The target is a TNase-like domain-containing protein from Actinomycetota.

Target sequence: MSRPYRRNSHKTVQRLFLLVLVVGGASFSGWWLGEQSSTSTQKWRVTAVIDGDTIEVVRRSQHDIVRLLGVDTPETHHPTKPVGCFGPEASAFSTHYLLGQSVDLEDDVEHRDIYGRRLAYVFLGGRLFNDVLLRHGLARLLVIAPNRAHGRDFLDSELLARHQKRGLWAKCGDE

Starting nanobody, numbered sequentially along the chain: EVQLVESGGGVVQPGGSLRLSCVASRIISSGNTMAWYRQTPGNQRDWLATINGQGVTAYADSVKGRFTVSRDNAKNTVYLQMNSLRPEDTALYYCRDPNNGYWGQGTLVTVSS

Computed backbone of the complex, before any changes:
Amino acid sequence: MSRPYRRNSHKTVQRLFLLVLVVGGASFSGWWLGEQSSTSTQKWRVTAVIDGDTIEVVRRSQHDIVRLLGVDTPETHHPTKPVGCFGPEASAFSTHYLLGQSVDLEDDVEHRDIYGRRLAYVFLGGRLFNDVLLRHGLARLLVIAPNRAHGRDFLDSELLARHQKRGLWAKCGDE
Amino acid sequence: EVQLVESGGGVVQPGGSLRLSCVASRIISSGNTMAWYRQTPGNQRDWLATINGQGVTAYADSVKGRFTVSRDNAKNTVYLQMNSLRPEDTALYYCRDPNNGYWGQGTLVTVSS
Repeated sequence: MSRPYRRNSHKTVQRLFLLVLVVGGASFSGWWLGEQSSTSTQKWRVTAVIDGDTIEVVRRSQHDIVRLLGVDTPETHHPTKPVGCFGPEASAFSTHYLLGQSVDLEDDVEHRDIYGRRLAYVFLGGRLFNDVLLRHGLARLLVIAPNRAHGRDFLDSELLARHQKRGLWAKCGDE
Repeated sequence: EVQLVESGGGVVQPGGSLRLSCVASRIISSGNTMAWYRQTPGNQRDWLATINGQGVTAYADSVKGRFTVSRDNAKNTVYLQMNSLRPEDTALYYCRDPNNGYWGQGTLVTVSS
């Protein structure tokens, strides 16, 4: 009686779902706007890109050095290490997209490394920038326990970049 | 030990110009990113501009179009050209080396009518 066959159920469910979404959308929009006003305005300004996986951010008077979780870009500005293959390209990419922009930071289990840097996932306009680096072949996967929140997605992104010969996977292979 | 020295601050009239300099005693010429900040009395330091080793720049909205950051690697110097100065630009101006976490001691800019 209340169990139409699948095609009719899909259309009926879609109509009921749309009505629920409209009502829930109005209530959710009100809730979302209020909550966003109280919490989501805490974005961080990117004031320097130290290398492809390391940035400086500022919010009000709070400075922080952020090490991007899950990725390892080739080194560019270490006083004793040589410039890594594709390191300047990764640094230039992060500079182009992040410098001067406002980002959201998402923590994982451990919030700081032994050097006191903040360990975070960096979101630019809702896009997970750590993943963007992997997908473009600008970083290698580096997932360190206990910080595994995006580990599978990052592995898939690196494997895709490897398969497609993007970035460092085309330029830095056997050497 | 002392790494960054700012200079070029002073008193100017509104609409005037100043050029600040930041001289690094050591490492800056090898392409380190450098930034300018300012601090008004009783307030936090505000980011103004950044320049990287390749000359790529970014600016805070409050100074974009009026301030220009540049560098001369042969002199280990970074500059902040400040045009169309306003009384609100009165502050202590700092340069910063984010790679090493260094600050200069600051140079005072006063814009008064």

All structures and binding outcomes here are computed predictions, with no measurements behind them.

## Round 1: A58S/N99L

The binder's Ala58, in CDR2, rests against the target's Leu99, while its Asn99, in CDR3, lies against the target's Ile50. What does A58S/N99L do?

Predicted binding is much weaker, and the starting design remains the running best. The variant cannot be placed reliably on the target, so its contacts are unknown. A hydroxyl beside the target's leucine may be unwelcome, but either replacement could be responsible.

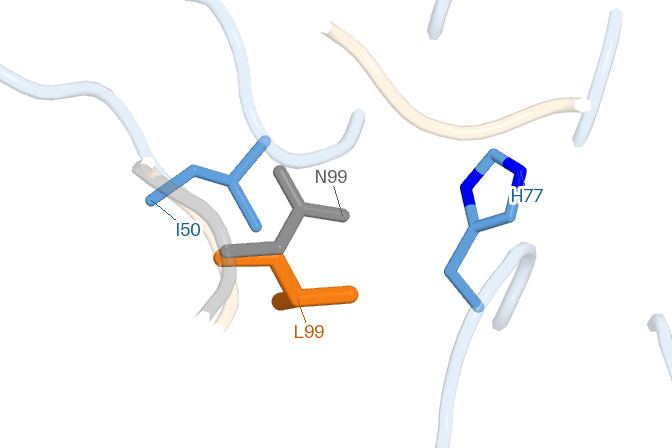
N99L near the target's Ile50 and His77, with the old side chain gray, the new one orange and target residues blue. Each close-up shows one of several predicted models, with close polar atoms joined by dashes; a bond that most other predictions lack is treated as absent in the text.

## Round 2: Q54G

Gln54 in the binder's CDR2 has no lasting contact with the target. Does removing its side chain with Q54G matter?

Predicted binding is essentially unchanged, and the replacement is not kept. Glycine makes no steady contact either, suggesting that this side chain contributes little.

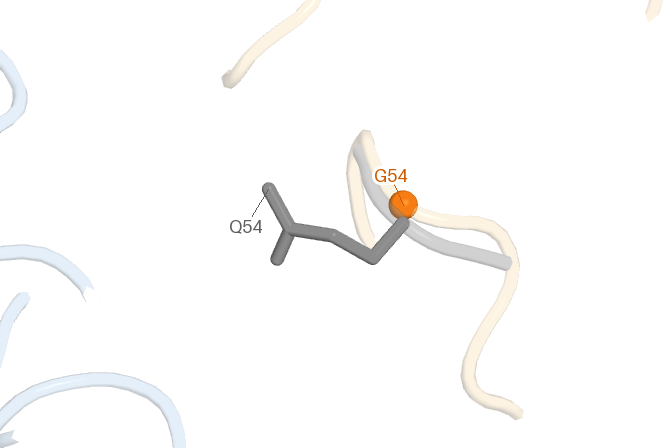
Q54G, with no target residue near enough to be drawn.

## Round 3: P98L

Pro98 in CDR3 sits against Ala48 on a target strand. How does P98L fare?

It is predicted to destabilize the complex severely and is dropped. No dependable binding arrangement emerges. Proline is compact and restricts the backbone, so leucine may crowd the strand or let the loop lose its shape.

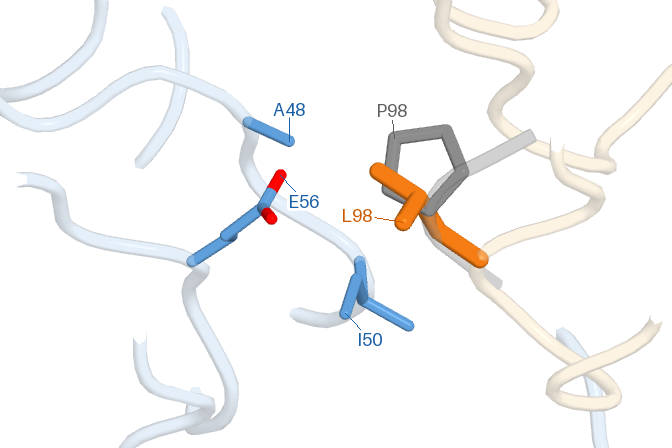
P98L beside the target's Ala48, Ile50 and Glu56.

## Round 4: A58I

The binder's Ala58 touches only the target's Leu99. What follows from the larger, branched side chain of A58I?

Predicted binding is stronger, and this becomes the running best. Ile58 reaches the target's Thr47 and Gly100 as well as Leu99, probably covering nonpolar surface that alanine leaves open.

Contacts shift elsewhere too. The binder gains hydrogen bonds from Asp46 to the target's Ser61 and from the Tyr59 backbone to Arg45, and its Trp47 meets the target's Val58. Its Tyr37 and Thr50 lose touch with the target's His63 and Leu99, respectively.

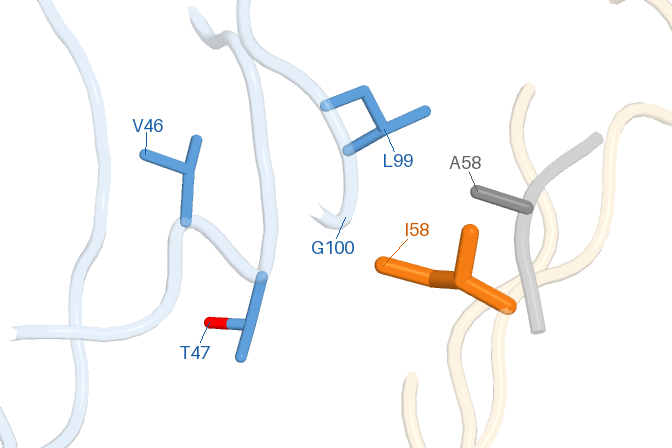
A58I among the target's Val46, Thr47, Leu99 and Gly100.

## Round 5: Q54F/I58A

The binder's Gln54 has no steady partner, while Ile58 spans the target's Thr47, Leu99 and Gly100. What is the net effect of Q54F/I58A?

The pair is predicted to destabilize the complex and is set aside. Phe54 finds no partner, Ala58 touches only Leu99, and the surrounding contact changes of round 4 are reversed. Losing isoleucine is the likely cause, though phenylalanine is not tested alone.

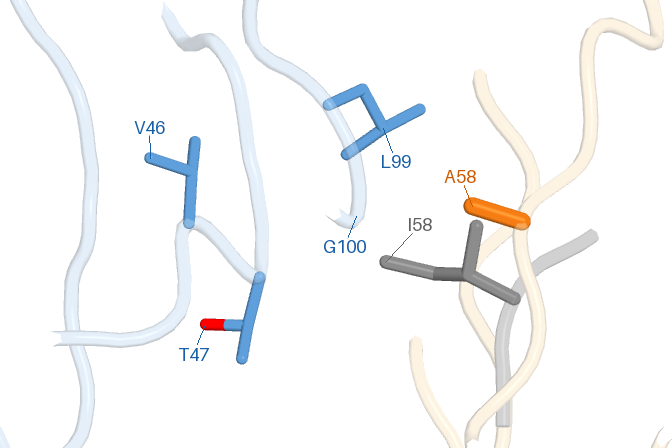
I58A with the target's Val46, Thr47, Leu99 and Gly100.

## Round 6: T50P/I58M

Thr50 in CDR2 lies against the target's Thr47 and hydrogen-bonds to its backbone, and the binder's Ile58 touches Thr47, Leu99 and Gly100. How does the complex respond to T50P/I58M?

Predicted binding is far weaker, so the running best stands. The variant's position on the target is uncertain. Proline has neither a hydroxyl nor a backbone NH to donate a hydrogen bond, and flexible methionine may fit less snugly than isoleucine, but their effects cannot be separated.

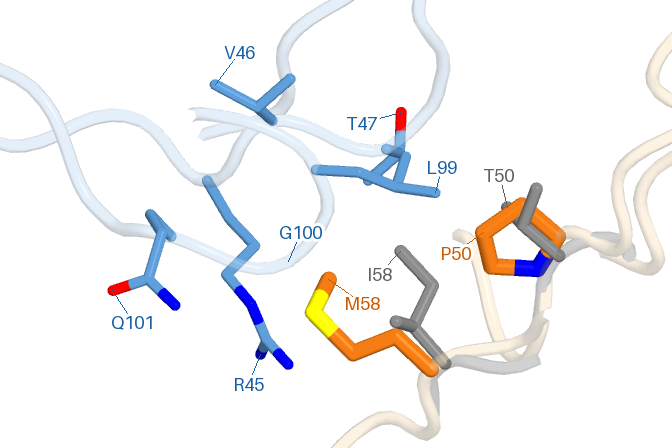
T50P/I58M laid onto the earlier design's pose, near target residues including Arg45, Thr47, Leu99 and Gly100.

## Round 7: T33P/V56L/G101Q

Thr33 in CDR1 grazes the target's Ala48 and Val49, Val56 in CDR2 now only brushes its Leu99, and Gly101 in CDR3 has no lasting contact. What comes of T33P/V56L/G101Q?

Together they are predicted to stabilize the complex, and all three enter the running best. Pro33 settles against the target's Ala48, Leu56 against Leu99 and Gln101 against Ile65. New hydrogen bonds join the binder's Gly31 backbone to the target's His77, its Asn99 to the His77 backbone, and its Tyr37 to the target's Glu56. Closer contact with three nonpolar side chains plausibly helps, although this round cannot divide the credit.

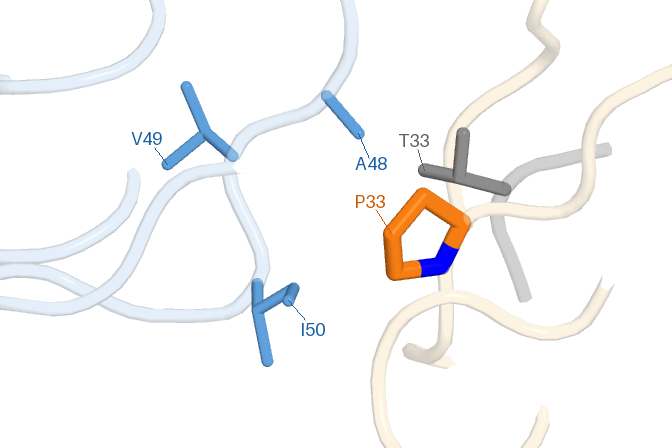
T33P next to the target's Ala48, Val49 and Ile50.

## Round 8: N52I/R96K/N99R

Asn52 in CDR2 skims the target's Thr95. In CDR3, Arg96 forms a salt bridge with the target's Glu56, and Asn99 touches Ile50 and hydrogen-bonds to the His77 backbone. Where does N52I/R96K/N99R lead?

It is predicted to destabilize the complex greatly, and none of it is retained. No trustworthy pose is found. Lysine keeps the charge but lacks arginine's reach and broad hydrogen-bonding group, while arginine at 99 may be too bulky. Any of the three could contribute.

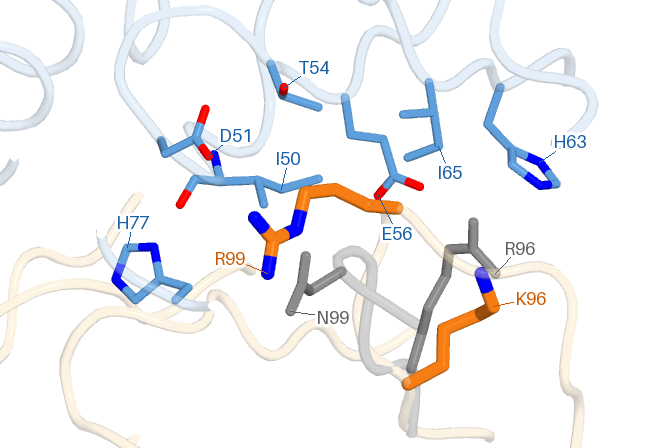
R96K/N99R laid onto the earlier design's pose, near target residues including Ile50, Glu56 and His77.

## Round 9: I28T

Ile28 in CDR1 makes no steady contact with the target. Does the more polar I28T make a difference?

Predicted binding stays about the same, as does the running best. Thr28 also has no partner. The hydrogen bond from the binder's Gly31 to the target's His77 disappears at no evident cost, so it may be a minor contributor.

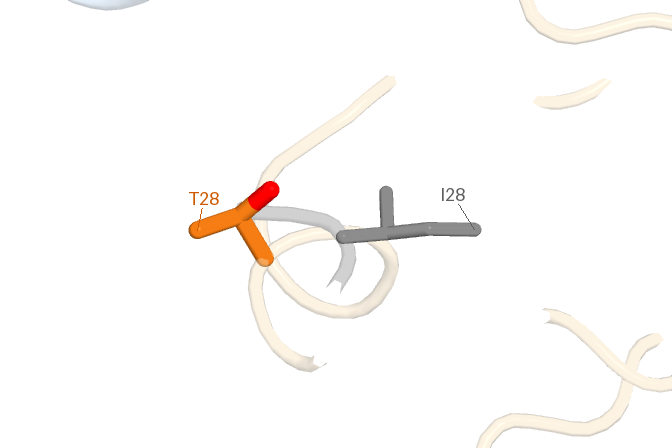
I28T, with no target residue within drawing range.

## Round 10: N99L

The binder's Asn99 touches the target's Ile50 and hydrogen-bonds to the backbone of His77. What does N99L do by itself?

Predicted binding is weaker, and asparagine stays. Leu99 lies against both Ile50 and His77, but its side chain cannot hydrogen-bond. A bulky nonpolar group probably suits this spot poorly, beside polar backbone atoms that it cannot satisfy.

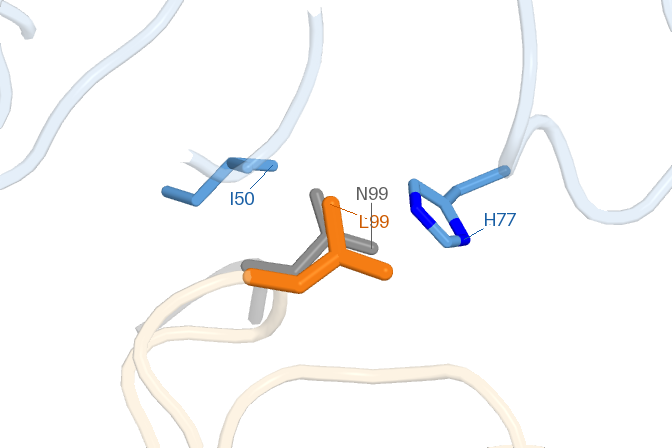
N99L alongside the target's Ile50 and His77.

## Round 11: I58A

The binder's Ile58 still covers the target's Thr47, Leu99 and Gly100. With the round 7 replacements present, what is the effect of I58A?

It is predicted to destabilize the complex, so isoleucine is retained. Ala58 reaches only Leu99. The binder's Leu56 loses that same target residue, and its Tyr37 and Asp46 lose their hydrogen bonds to Glu56 and Ser61.

New contacts from the binder's Tyr37, Gln44 and Trp47 to the target's Thr47, Ser61 and Gly100, respectively, do not compensate. As in round 4, isoleucine seems to help seat the wider interface.

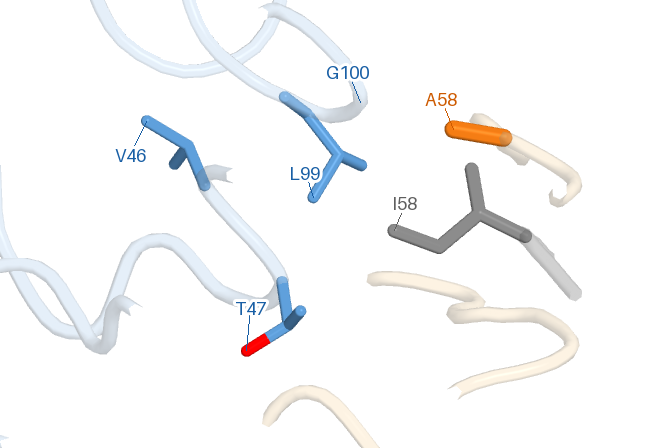
I58A facing the target's Val46, Thr47, Leu99 and Gly100.

## Round 12: L56V

The binder's Leu56 rests on the target's Leu99. What happens when L56V shortens it by one carbon?

Weaker binding is predicted, and leucine remains. Val56 makes only glancing contact with Leu99, so leucine's extra reach probably matters. This isolates one useful replacement from round 7, while leaving the value of the other two open.

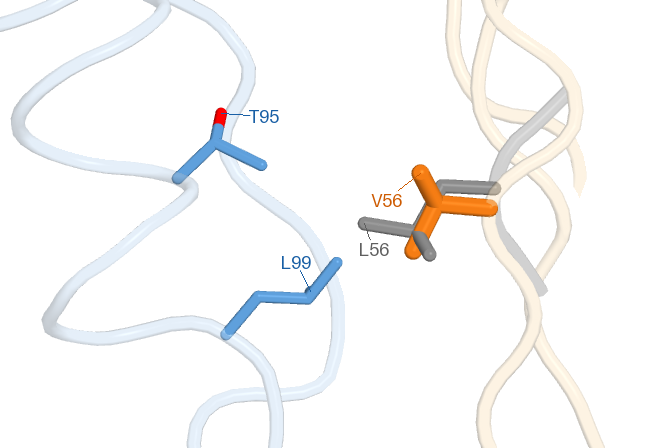
L56V near the target's Thr95 and Leu99.

## Round 13: S29L/G55D

Ser29 in CDR1 lightly touches the target's His77, and Gly55 in CDR2 has no steady contact. How does S29L/G55D compare with the running best?

Predicted binding is much weaker, and both replacements are discarded. Neither new residue engages the target, yet the binder's Gly31, Pro33 and Tyr37 lose their respective links to the target's His77, Ala48 and Glu56. The damage may be indirect, through altered loop shapes.

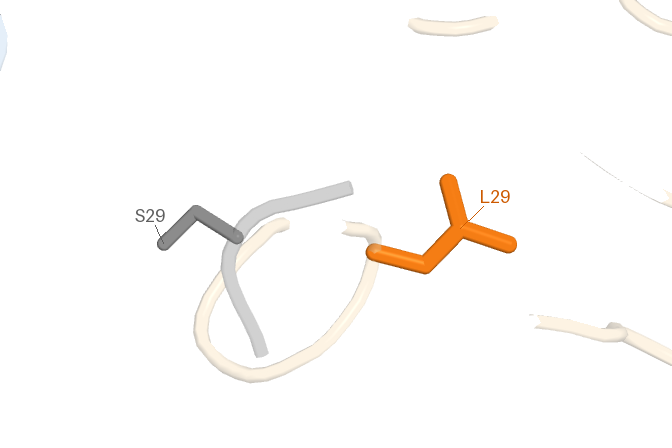
S29L, with the old binder laid onto the new pose and no target residue close enough to draw.

## Round 14: I28T/G55D

Neither Ile28 nor Gly55 of the binder holds a lasting contact with the target. What does I28T/G55D bring?

The combination is predicted to destabilize the complex and is not adopted. Both positions remain without partners, and the binder's Arg96 fits less closely against the target's Glu56. Since I28T alone is neutral, G55D is the likelier cause. The contacts do not clearly explain why, but glycine may allow a turn in CDR2 that aspartate strains.

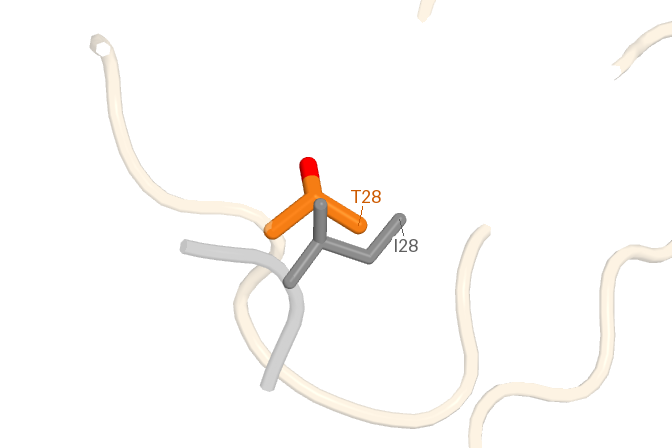
I28T, with no target residue lying close enough to show.

## Round 15: S29G

The binder's Ser29 just reaches the target's His77. What changes with S29G?

Predicted binding hardly moves, and the running best keeps serine. Gly29 gives up the faint contact, which apparently contributes little. This says nothing about tolerance for the larger leucine of round 13.

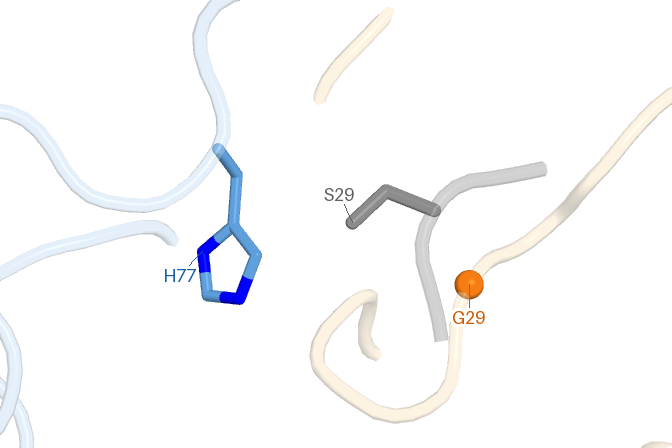
S29G near the target's His77.

## Round 16: Y59K/N99G

Tyr59 in CDR2 is in marginal contact with the target's Arg45, while the binder's Asn99 touches Ile50 and hydrogen-bonds to the His77 backbone. What results from Y59K/N99G?

Predicted binding is stronger, and both replacements join the running best. Lys59 still only grazes Arg45, and Gly99 brushes Ile50 without the hydrogen bond to His77. The contacts do not explain the gain. Glycine might relieve crowding or backbone strain in CDR3, which would fit leucine's poor showing there, but neither replacement is tested alone.

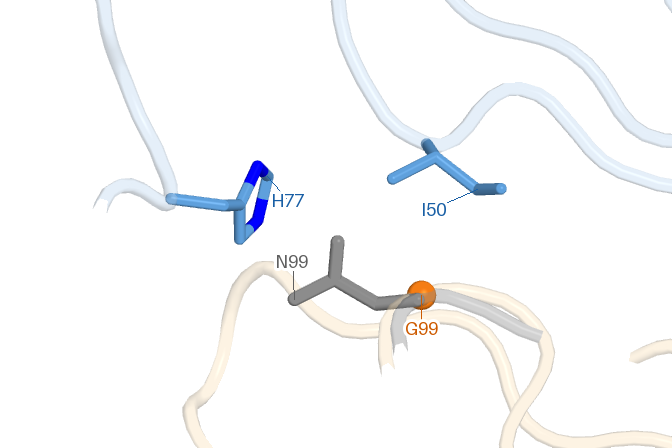
N99G with the target's Ile50 and His77.

## The overall best design

The round 16 design is the best overall. It carries T33P/V56L/A58I/Y59K/N99G/G101Q, has a confidently modelled interface, and is predicted to bind far more strongly than the starting nanobody.

Final sequence: EVQLVESGGGVVQPGGSLRLSCVASRIISSGNPMAWYRQTPGNQRDWLATINGQGLTIKADSVKGRFTVSRDNAKNTVYLQMNSLRPEDTALYYCRDPGNQYWGQGTLVTVSS

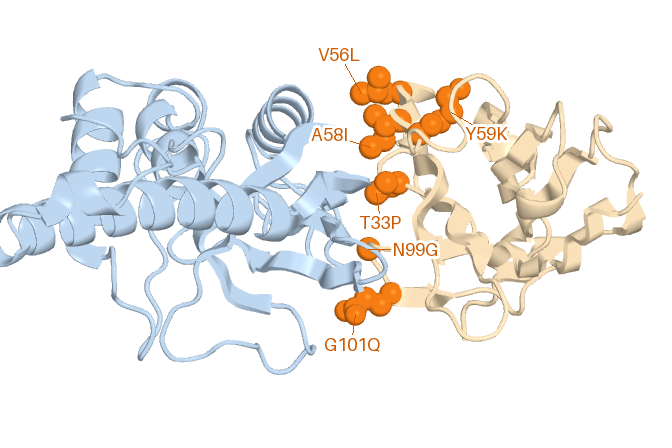
The whole final complex, with the target pale blue, the binder pale orange and side chains that differ from the start as orange spheres.

## What this target wants

The predictions most clearly favor sizeable aliphatic side chains around the target's Leu99: leucine at binder position 56 and isoleucine at 58, which also covers the target's Thr47. Along the target strand from Thr47 to Ile50, they favor keeping compact Pro98 and the hydrogen-bonding Thr50 of the binder. Arg96 and Tyr37 supply charged and polar partners for the target's Glu56.

The framework also carries the modelled interface, with Trp47 against the target's Arg45, Thr47 and Val58, Trp103 against His63, and Gln44 and Asp46 at Ser61. The binder's Pro33, against Ala48 and Ile50, and Gln101, against Ile65, are supported only as part of a combination, as are Lys59 and Gly99.

The predictions argue against shrinking binder positions 56 or 58, placing leucine at 98 or 99, and probably replacing Gly55 with aspartate. Positions 28, 29 and 54 each tolerate a smaller residue, with no predicted gain.